User: How does a small helical binder grip a surface of strands and loops where aromatic rings, which favor burial, lie among asparagines, which need hydrogen-bond partners? The target is an Lcl C-terminal domain-containing protein from Flavobacteriaceae.

Target sequence: MDSELTDLAGIKAVTISTLQVIPSEGAFVDGDKTKLDGIAALISALEAQVTALEAQIPTVAIGDFRVGGVVFWVDPTDNTHGLVCAIEDQSVGIQWYNGSNTTTGATATAIGTGSANTTAIIANQGAVETAYAAGLARAYRGGGYTDWFLPSKDELNEMYQNMATINSTAAANGGSAFSTNYYWSSTEFALNFALLQYFYNGFQNYNNKNVTYYVRAVRAF

Starting minibinder: DEAEEKIEELKEKYAEAFVKSYNGEIDFEEVEAVQMEIIEYGMSKQELFDYQKELLAAYEAANQ

A model of the two together, with the target as the first chain:
Amino acid sequence: MDSELTDLAGIKAVTISTLQVIPSEGAFVDGDKTKLDGIAALISALEAQVTALEAQIPTVAIGDFRVGGVVFWVDPTDNTHGLVCAIEDQSVGIQWYNGSNTTTGATATAIGTGSANTTAIIANQGAVETAYAAGLARAYRGGGYTDWFLPSKDELNEMYQNMATINSTAAANGGSAFSTNYYWSSTEFALNFALLQYFYNGFQNYNNKNVTYYVRAVRAF
Amino acid sequence: DEAEEKIEELKEKYAEAFVKSYNGEIDFEEVEAVQMEIIEYGMSKQELFDYQKELLAAYEAANQ
Repeated sequence: MDSELTDLAGIKAVTISTLQVIPSEGAFVDGDKTKLDGIAALISALEAQVTALEAQIPTVAIGDFRVGGVVFWVDPTDNTHGLVCAIEDQSVGIQWYNGSNTTTGATATAIGTGSANTTAIIANQGAVETAYAAGLARAYRGGGYTDWFLPSKDELNEMYQNMATINSTAAANGGSAFSTNYYWSSTEFALNFALLQYFYNGFQNYNNKNVTYYVRAVRAF
Repeated sequence: DEAEEKIEELKEKYAEAFVKSYNGEIDFEEVEAVQMEIIEYGMSKQELFDYQKELLAAYEAANQ
């Protein structure tokens, strides 16, 4: 009797009325209720175990120093991934371009796009090269990592919005604060313009690619 | 209304500055001053950025 209802292995979820059954096998008997109650208890216990295991997964927080830099953005869909900012500037004045105004195609603004922008600029402007902003950012080797990039417009804004937290953690880890100056983004605005952000007041703007501004690289983890 | 009229006035001022800056006729600081004026009057930074893109598109279309 009790052992029969076990074919519970794939069980349930059917409309009760569709469990036609061999009538005696489809009907609830006292043993059936006991198995259902036991299964519910097992599901609850398993759910508690899953929750406990999930709680053991380390969470990432803005301001953490890890993986080569300071966390300033955490992916809201996967809190084990995000962006870190270098603990120091890679330049206090470097031009955006290699000396020639060309359309690089690096026009993406969104968070998550700075790496591809950086790659597109380098593909257009020449192999990794310390003479221009994107090349310098990609050449950075902080923490032993090789995947640094120039932040996109919106990534740069996240750095600005978290500037106080980044500055505190960077200083605590042998780095330096942002200057309240103009920082280049990897976002191209036009043939002769690229986007930047003024860290004094947060304004984002464009200027000629030949102007020299600050660079602070970021990387994804 | 008066707020809408003022914003349109400032946008026209900015459009002129944008073209001059794009052509290299004025300094970046002059453009930035007009931007600050618009922001102080109440345009959001995102609205200003969207307007800048609109101006670029219009400029490029006119100078094909």

Expert: It has to combine nonpolar cover with well-placed polar groups. Here, three helices face a site that includes the target's Y182, F189, F193, F203, N205 and Y206. All structures and effects are computed, not measured, with each outcome drawn from a comparison of predicted interfaces. Each step edits the best design so far and is judged against it.

User: Take F49L. The binder's F49, in helix 3, rests against the target's T109, K153, F189 and L195. What does leucine do there?

Expert: It is predicted to diminish binding, so F49 stays. The edited binder cannot be placed reliably on the target, which leaves its contacts unknown. The smaller leucine probably fails to fill the space that the ring occupies.

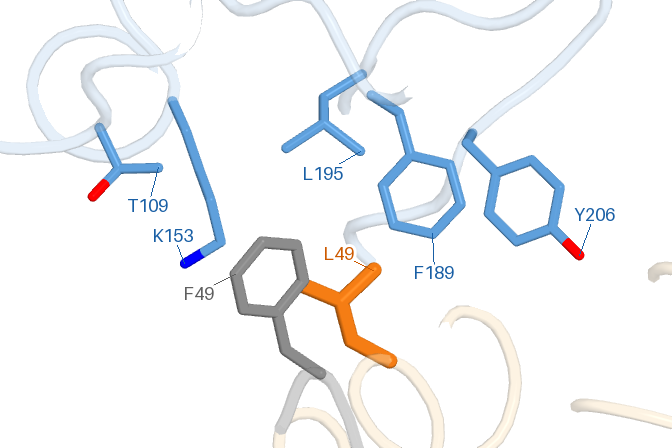
F49L is shown with the old side chain in gray, the new one in orange, and target residues T109, K153, F189, L195 and Y206 in blue. In every panel, a dashed line is a polar contact in that particular model; some don't hold up in repeat predictions, and the text doesn't count them.

User: What about Q52M? This helix 3 glutamine lies against the target's F189 and Y206.

Expert: Predicted binding is improved, and the edit is carried forward. M52 touches both rings and also reaches the target's N205. A flexible, nonpolar side chain may suit these aromatic neighbors better than an amide, at least in this design.

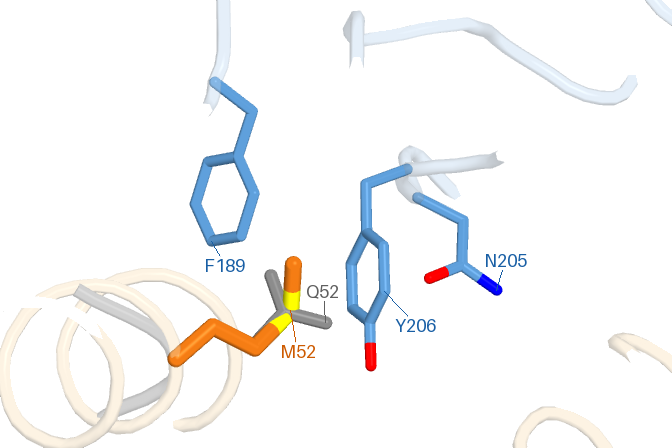
Q52M is shown with target residues F189, N205 and Y206.

User: In helix 1, the binder's Y14 only grazes the target's Y206. How does Y14M fare?

Expert: Predicted binding is essentially unchanged, and Y14 is retained. Methionine makes no lasting target contact, and the binder's F28 loses touch with the target's Y182. The glancing tyrosine contact seems to contribute little at this stage.

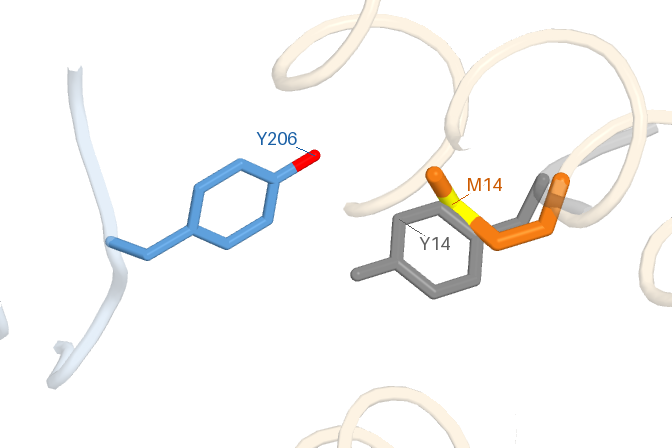
Y14M is shown beside the target's Y206.

User: The binder's E32, in helix 2, hydrogen-bonds to the target's Y182. What if E32R reverses its charge?

Expert: That design is predicted to bind more weakly and is set aside. Arginine still hydrogen-bonds to Y182, while the binder's F28 trades the target's Y182 for Y206. A long, positive side chain may fit poorly here, though the contacts do not settle the cause.

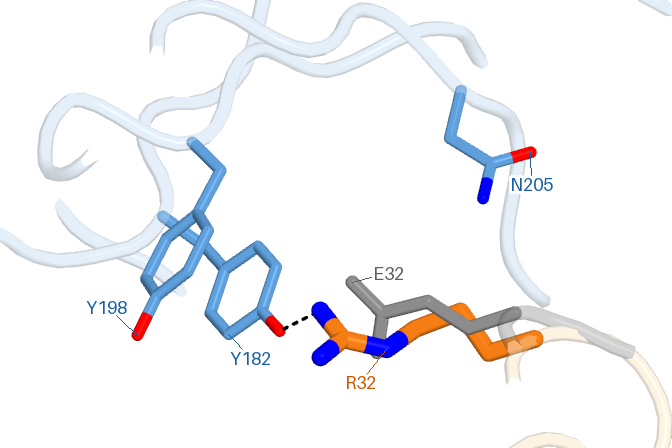
E32R is shown with target residues Y182, Y198 and N205.

User: L55A trims a helix 3 leucine that has no persistent contact with the target. Does it matter?

Expert: It is predicted to boost binding, and it joins the best design so far. A55 does not engage the target either, but the binder's F18 now meets the target's F193. The benefit is presumably indirect, perhaps because less bulk lets the helices settle differently.

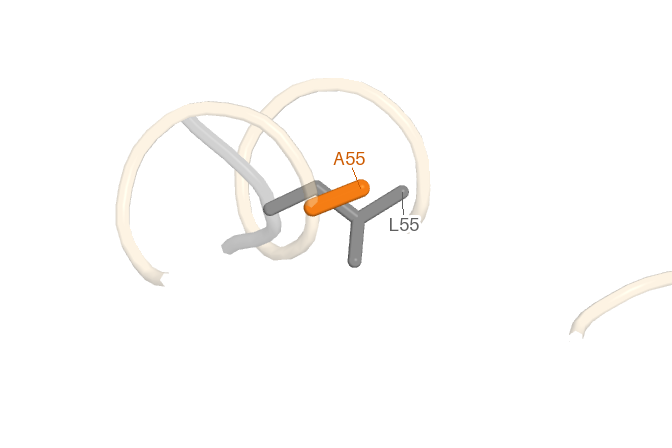
L55A is shown with no target residue near enough to be drawn.

User: The binder's Y14 now donates or accepts a hydrogen bond with the target's Y206. What happens with Y14D?

Expert: Predicted affinity is far lower, so the edit is dropped. No dependable bound arrangement emerges. Since methionine is tolerated in the earlier design, the trouble may be a short, charged group beside an aromatic surface, beyond the loss of the hydrogen bond.

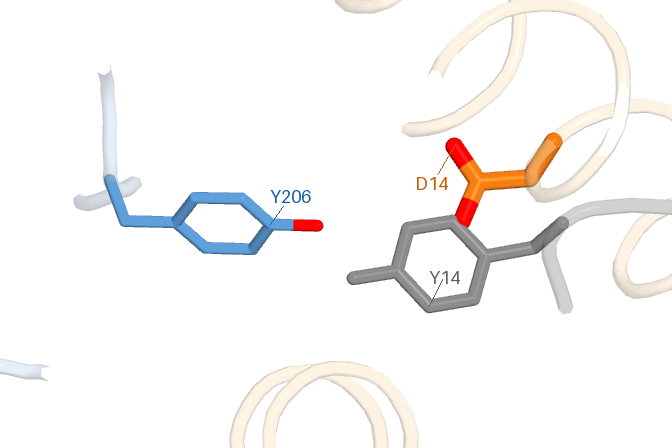
Y14D is shown beside the target's Y206.

User: And S21Q? This helix 1 serine makes no consistent target contact.

Expert: The design is predicted to bind much more tightly and becomes the best design so far. Q21 lies against the target's F193 and Y206 and hydrogen-bonds to Y206. Glutamine apparently spans a gap that serine cannot, offering both surface for the rings and a neutral polar tip.

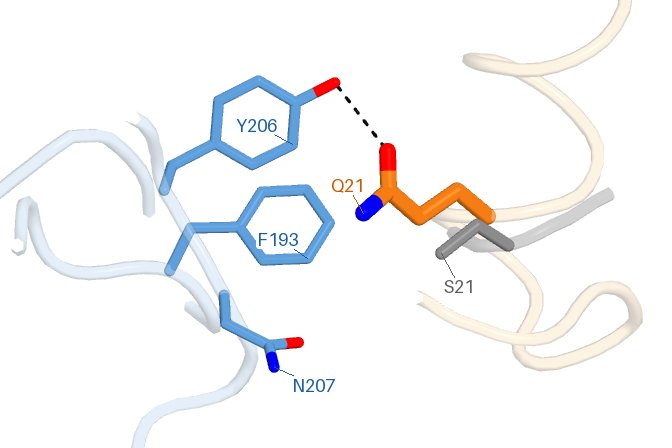
S21Q is shown with target residues F193, Y206 and N207.

User: In this design the binder's M52 touches only the target's Y206. What if M52Q restores the glutamine?

Expert: The reversal is predicted to be harmless, but with no gain, M52 stays. Q52 contacts the target's F189 and Y206. Elsewhere, the binder's E32 gains contact with the target's F203, and its F49 with F189, while hydrogen bonds from the binder's Y22 and K45 to the target's N192 and N201 disappear. These changes may cancel, suggesting that methionine's earlier advantage depends on its surroundings.

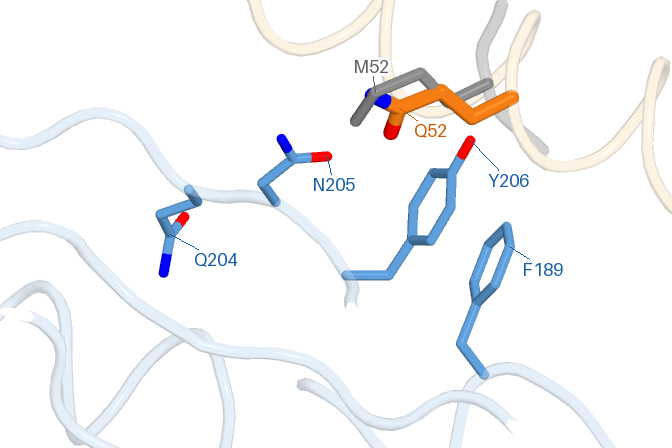
M52Q is shown with target residues F189, Q204, N205 and Y206.

User: Y14W puts a larger ring in place of the tyrosine that hydrogen-bonds to the target's Y206. How does this step turn out?

Expert: Predicted binding is reduced, and tyrosine remains. W14 keeps a hydrogen bond to Y206 and also presses against it, but the binder's Y22 no longer rests on the target's N192. The bulkier ring may nudge helix 1, so added local contact need not help the whole interface.

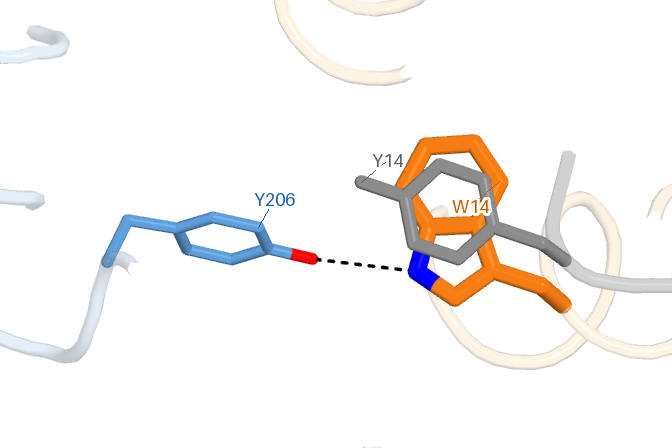
Y14W is shown beside the target's Y206.

User: The binder's Q21 touches the target's F193 and Y206 and hydrogen-bonds to the latter. What does Q21K do?

Expert: It is predicted to diminish binding sharply, so Q21 is kept. Lysine leaves both rings and hydrogen-bonds to the target's N207 and N208 instead. Its charged tip probably prefers those polar partners, and the new bonds do not seem to replace glutamine's fit against the rings.

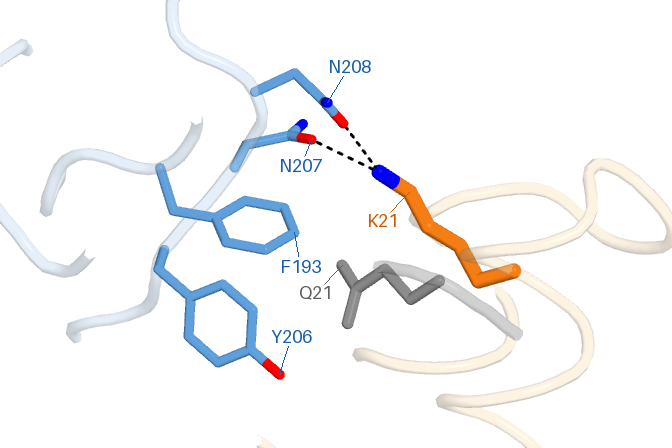
Q21K is shown with target residues F193, Y206, N207 and N208.

User: In helix 3, L56 sits against the target's loop residues F189 and A190. What about its isomer, through L56I?

Expert: Predicted affinity is lower, and leucine stays. I56 contacts the target's F189, F193 and Y206, while the binder's F18 loses F193 and Y206 and its Q35 stops packing against F203. The binder's Q21 gains hydrogen bonds to the target's N207 and N208, and its F49 meets F189. Branching next to the backbone may shift the helix and crowd F18 off the rings, outweighing those gains.

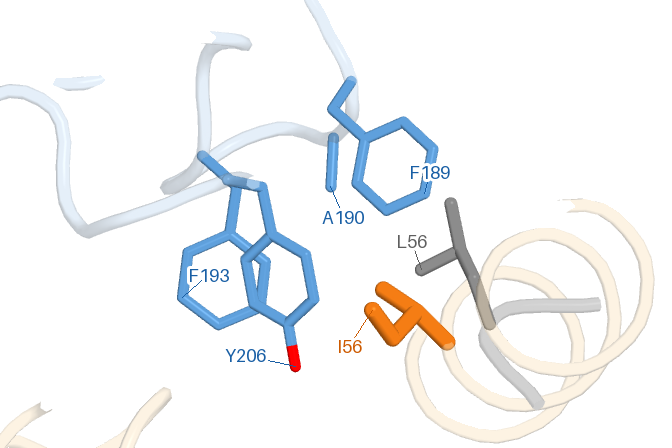
L56I is shown with target residues F189, A190, F193 and Y206.

User: The binder's L48, also in helix 3, leans on the target's F203. What follows from L48P?

Expert: The edit is predicted to be very harmful and is discarded. The binder's position on the target becomes uncertain. Proline lacks the backbone NH that a helix uses for hydrogen bonding, so it probably distorts helix 3 as well as removing leucine's contact.

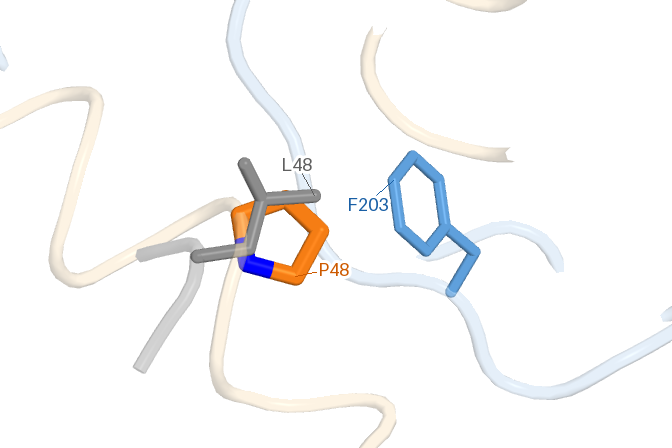
L48P is shown beside the target's F203.

User: K53L removes a charge from helix 3, where the lysine lies along the target's F189. What is the effect?

Expert: Predicted binding is about the same, so K53 remains. Leucine touches F189 too. The ring likely needs only some hydrocarbon beside it, which lysine's long chain already supplies.

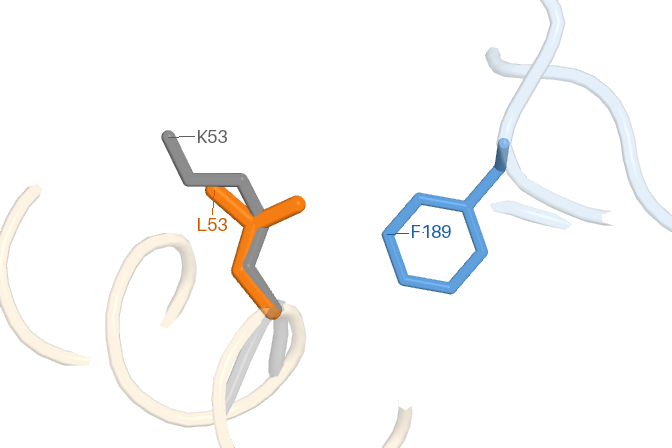
K53L is shown beside the target's F189.

User: In helix 2, M36 contacts the target's F203. How does M36F compare?

Expert: There is no appreciable change in predicted affinity, and methionine is retained. F36 meets the same target ring. Either nonpolar side chain seems adequate, with no evident reward for pairing aromatics.

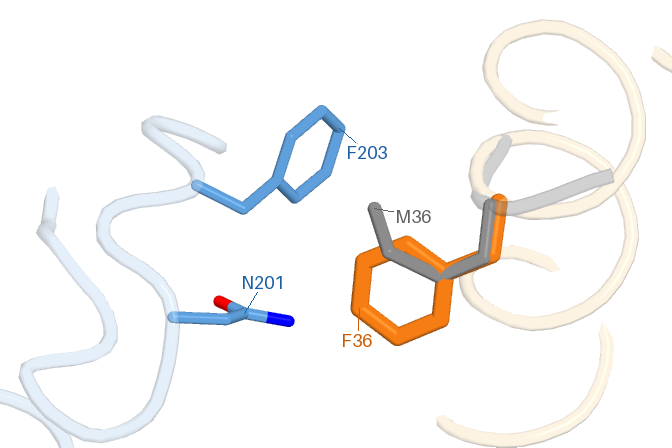
M36F is shown with target residues N201 and F203.

User: The binder's E32 now rests on the target's Y182 as well as hydrogen-bonding to it. What about E32F?

Expert: This step is predicted to be neutral, and E32 stays. Phenylalanine gives up Y182 for the target's Y198 and F203, and the binder's M52 also reaches F203. New nonpolar contact may offset the lost hydrogen bond. A negative charge thus looks dispensable, which hints that arginine's problem is its positive charge or its shape.

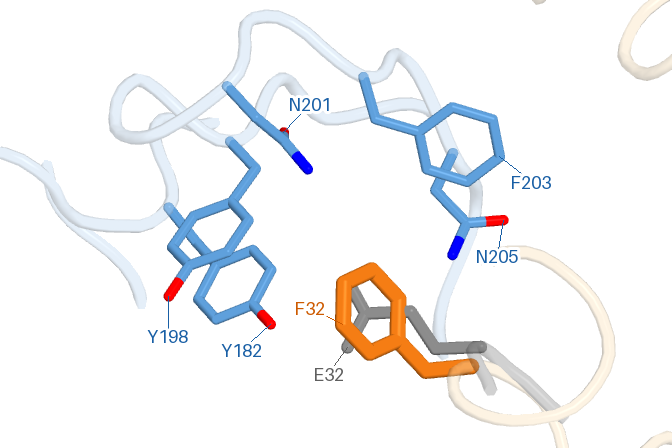
E32F is shown with target residues Y182, Y198, N201, F203 and N205.

User: Y14K swaps the tyrosine that hydrogen-bonds to the target's Y206 for lysine. What is predicted?

Expert: The binder is predicted to bind far more weakly, and the edit is not kept. There is no trustworthy placement from which to read contacts. With aspartate also faring badly, this position appears to disfavor charge of either sign, perhaps because a charged group would have to shed water there.

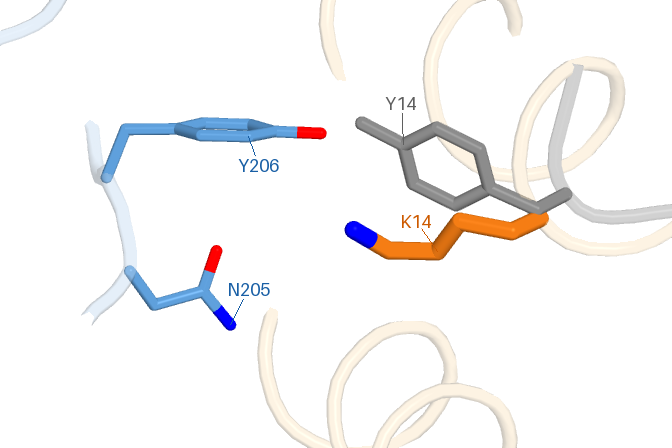
Y14K is shown with target residues N205 and Y206.

User: And L48G, at the leucine that sits against the target's F203?

Expert: Predicted binding is greatly reduced, so L48 stays. Glycine has no stable target contact. The binder's Y14 loses its hydrogen bond to the target's Y206 and its Y22 stops packing against N192, although its F18 gains F189. Glycine and proline both remove leucine's bulk and both suit helices poorly, so lost packing and a less stable helix are each plausible causes.

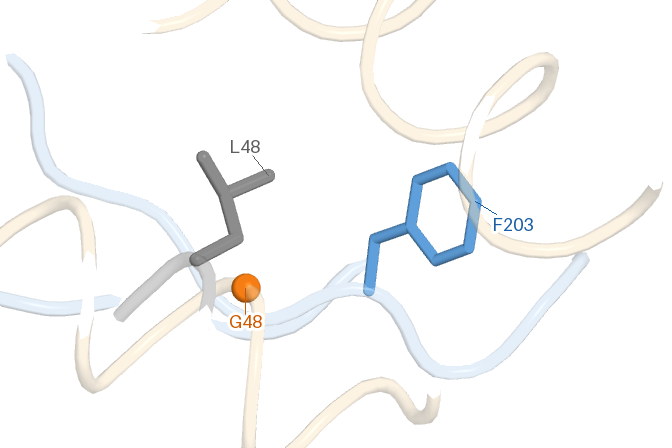
L48G is shown beside the target's F203.

User: The binder's K45, in helix 3, hydrogen-bonds to the backbone of the target's N201. What does K45P do?

Expert: Predicted binding is practically unchanged, and K45 is retained. Proline makes no sustained target contact, so the hydrogen bond seems expendable. Position 45 lies near the start of the helix, where proline is generally easier to accommodate, which may explain the contrast with L48P.

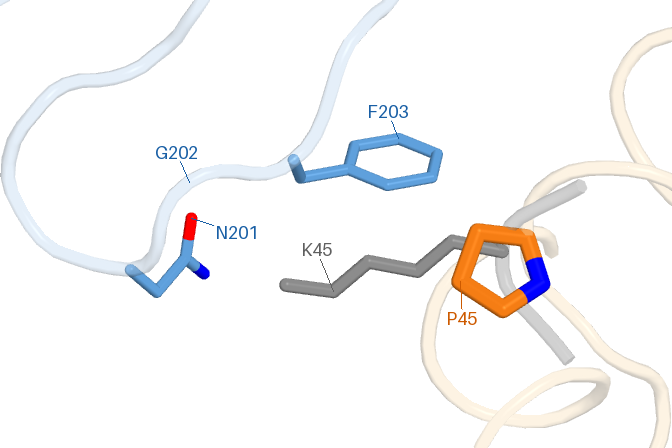
K45P is shown with target residues N201, G202 and F203.

User: Which design comes out best overall?

Expert: The one carrying S21Q, Q52M and L55A. It is predicted to bind far more tightly than the starting design, and its interface is modelled with confidence.

Final sequence: DEAEEKIEELKEKYAEAFVKQYNGEIDFEEVEAVQMEIIEYGMSKQELFDYMKEALAAYEAANQ

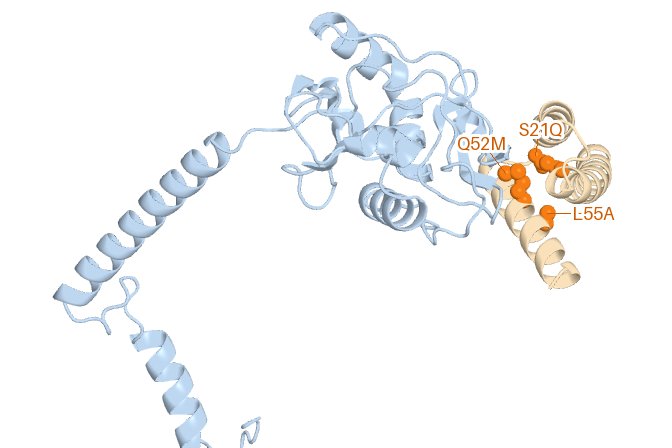
The final complex is shown with the target in pale blue, the binder in pale orange, and the side chains changed by S21Q, Q52M and L55A as orange spheres.

User: So what does this target want from a binder?

Expert: The predictions favor covering its aromatic rings with largely uncharged side chains of suitable reach and shape. Around the target's F193 and Y206, that means glutamine at binder position 21, to pack and hydrogen-bond at once, and tyrosine at 14, with F18 and Y22 alongside. In helix 3, they favor leucine at 48 against the target's F203, phenylalanine at 49 against K153 and L195, and leucine at 56 against F189 and A190. Alanine is preferred to leucine at 55, although neither holds a target contact.

There is more freedom elsewhere on the binder. In the final design, single swaps suggest that 32 accepts glutamate or phenylalanine, 36 methionine or phenylalanine, 45 lysine or proline, 52 methionine or glutamine, and 53 lysine or leucine.

The predictions disfavor charge at 14, lysine at 21, and proline or glycine at 48 most strongly. They also argue against tryptophan at 14, arginine at 32, leucine at 49 and isoleucine at 56, so even among nonpolar side chains, the favored one is the one whose shape fits.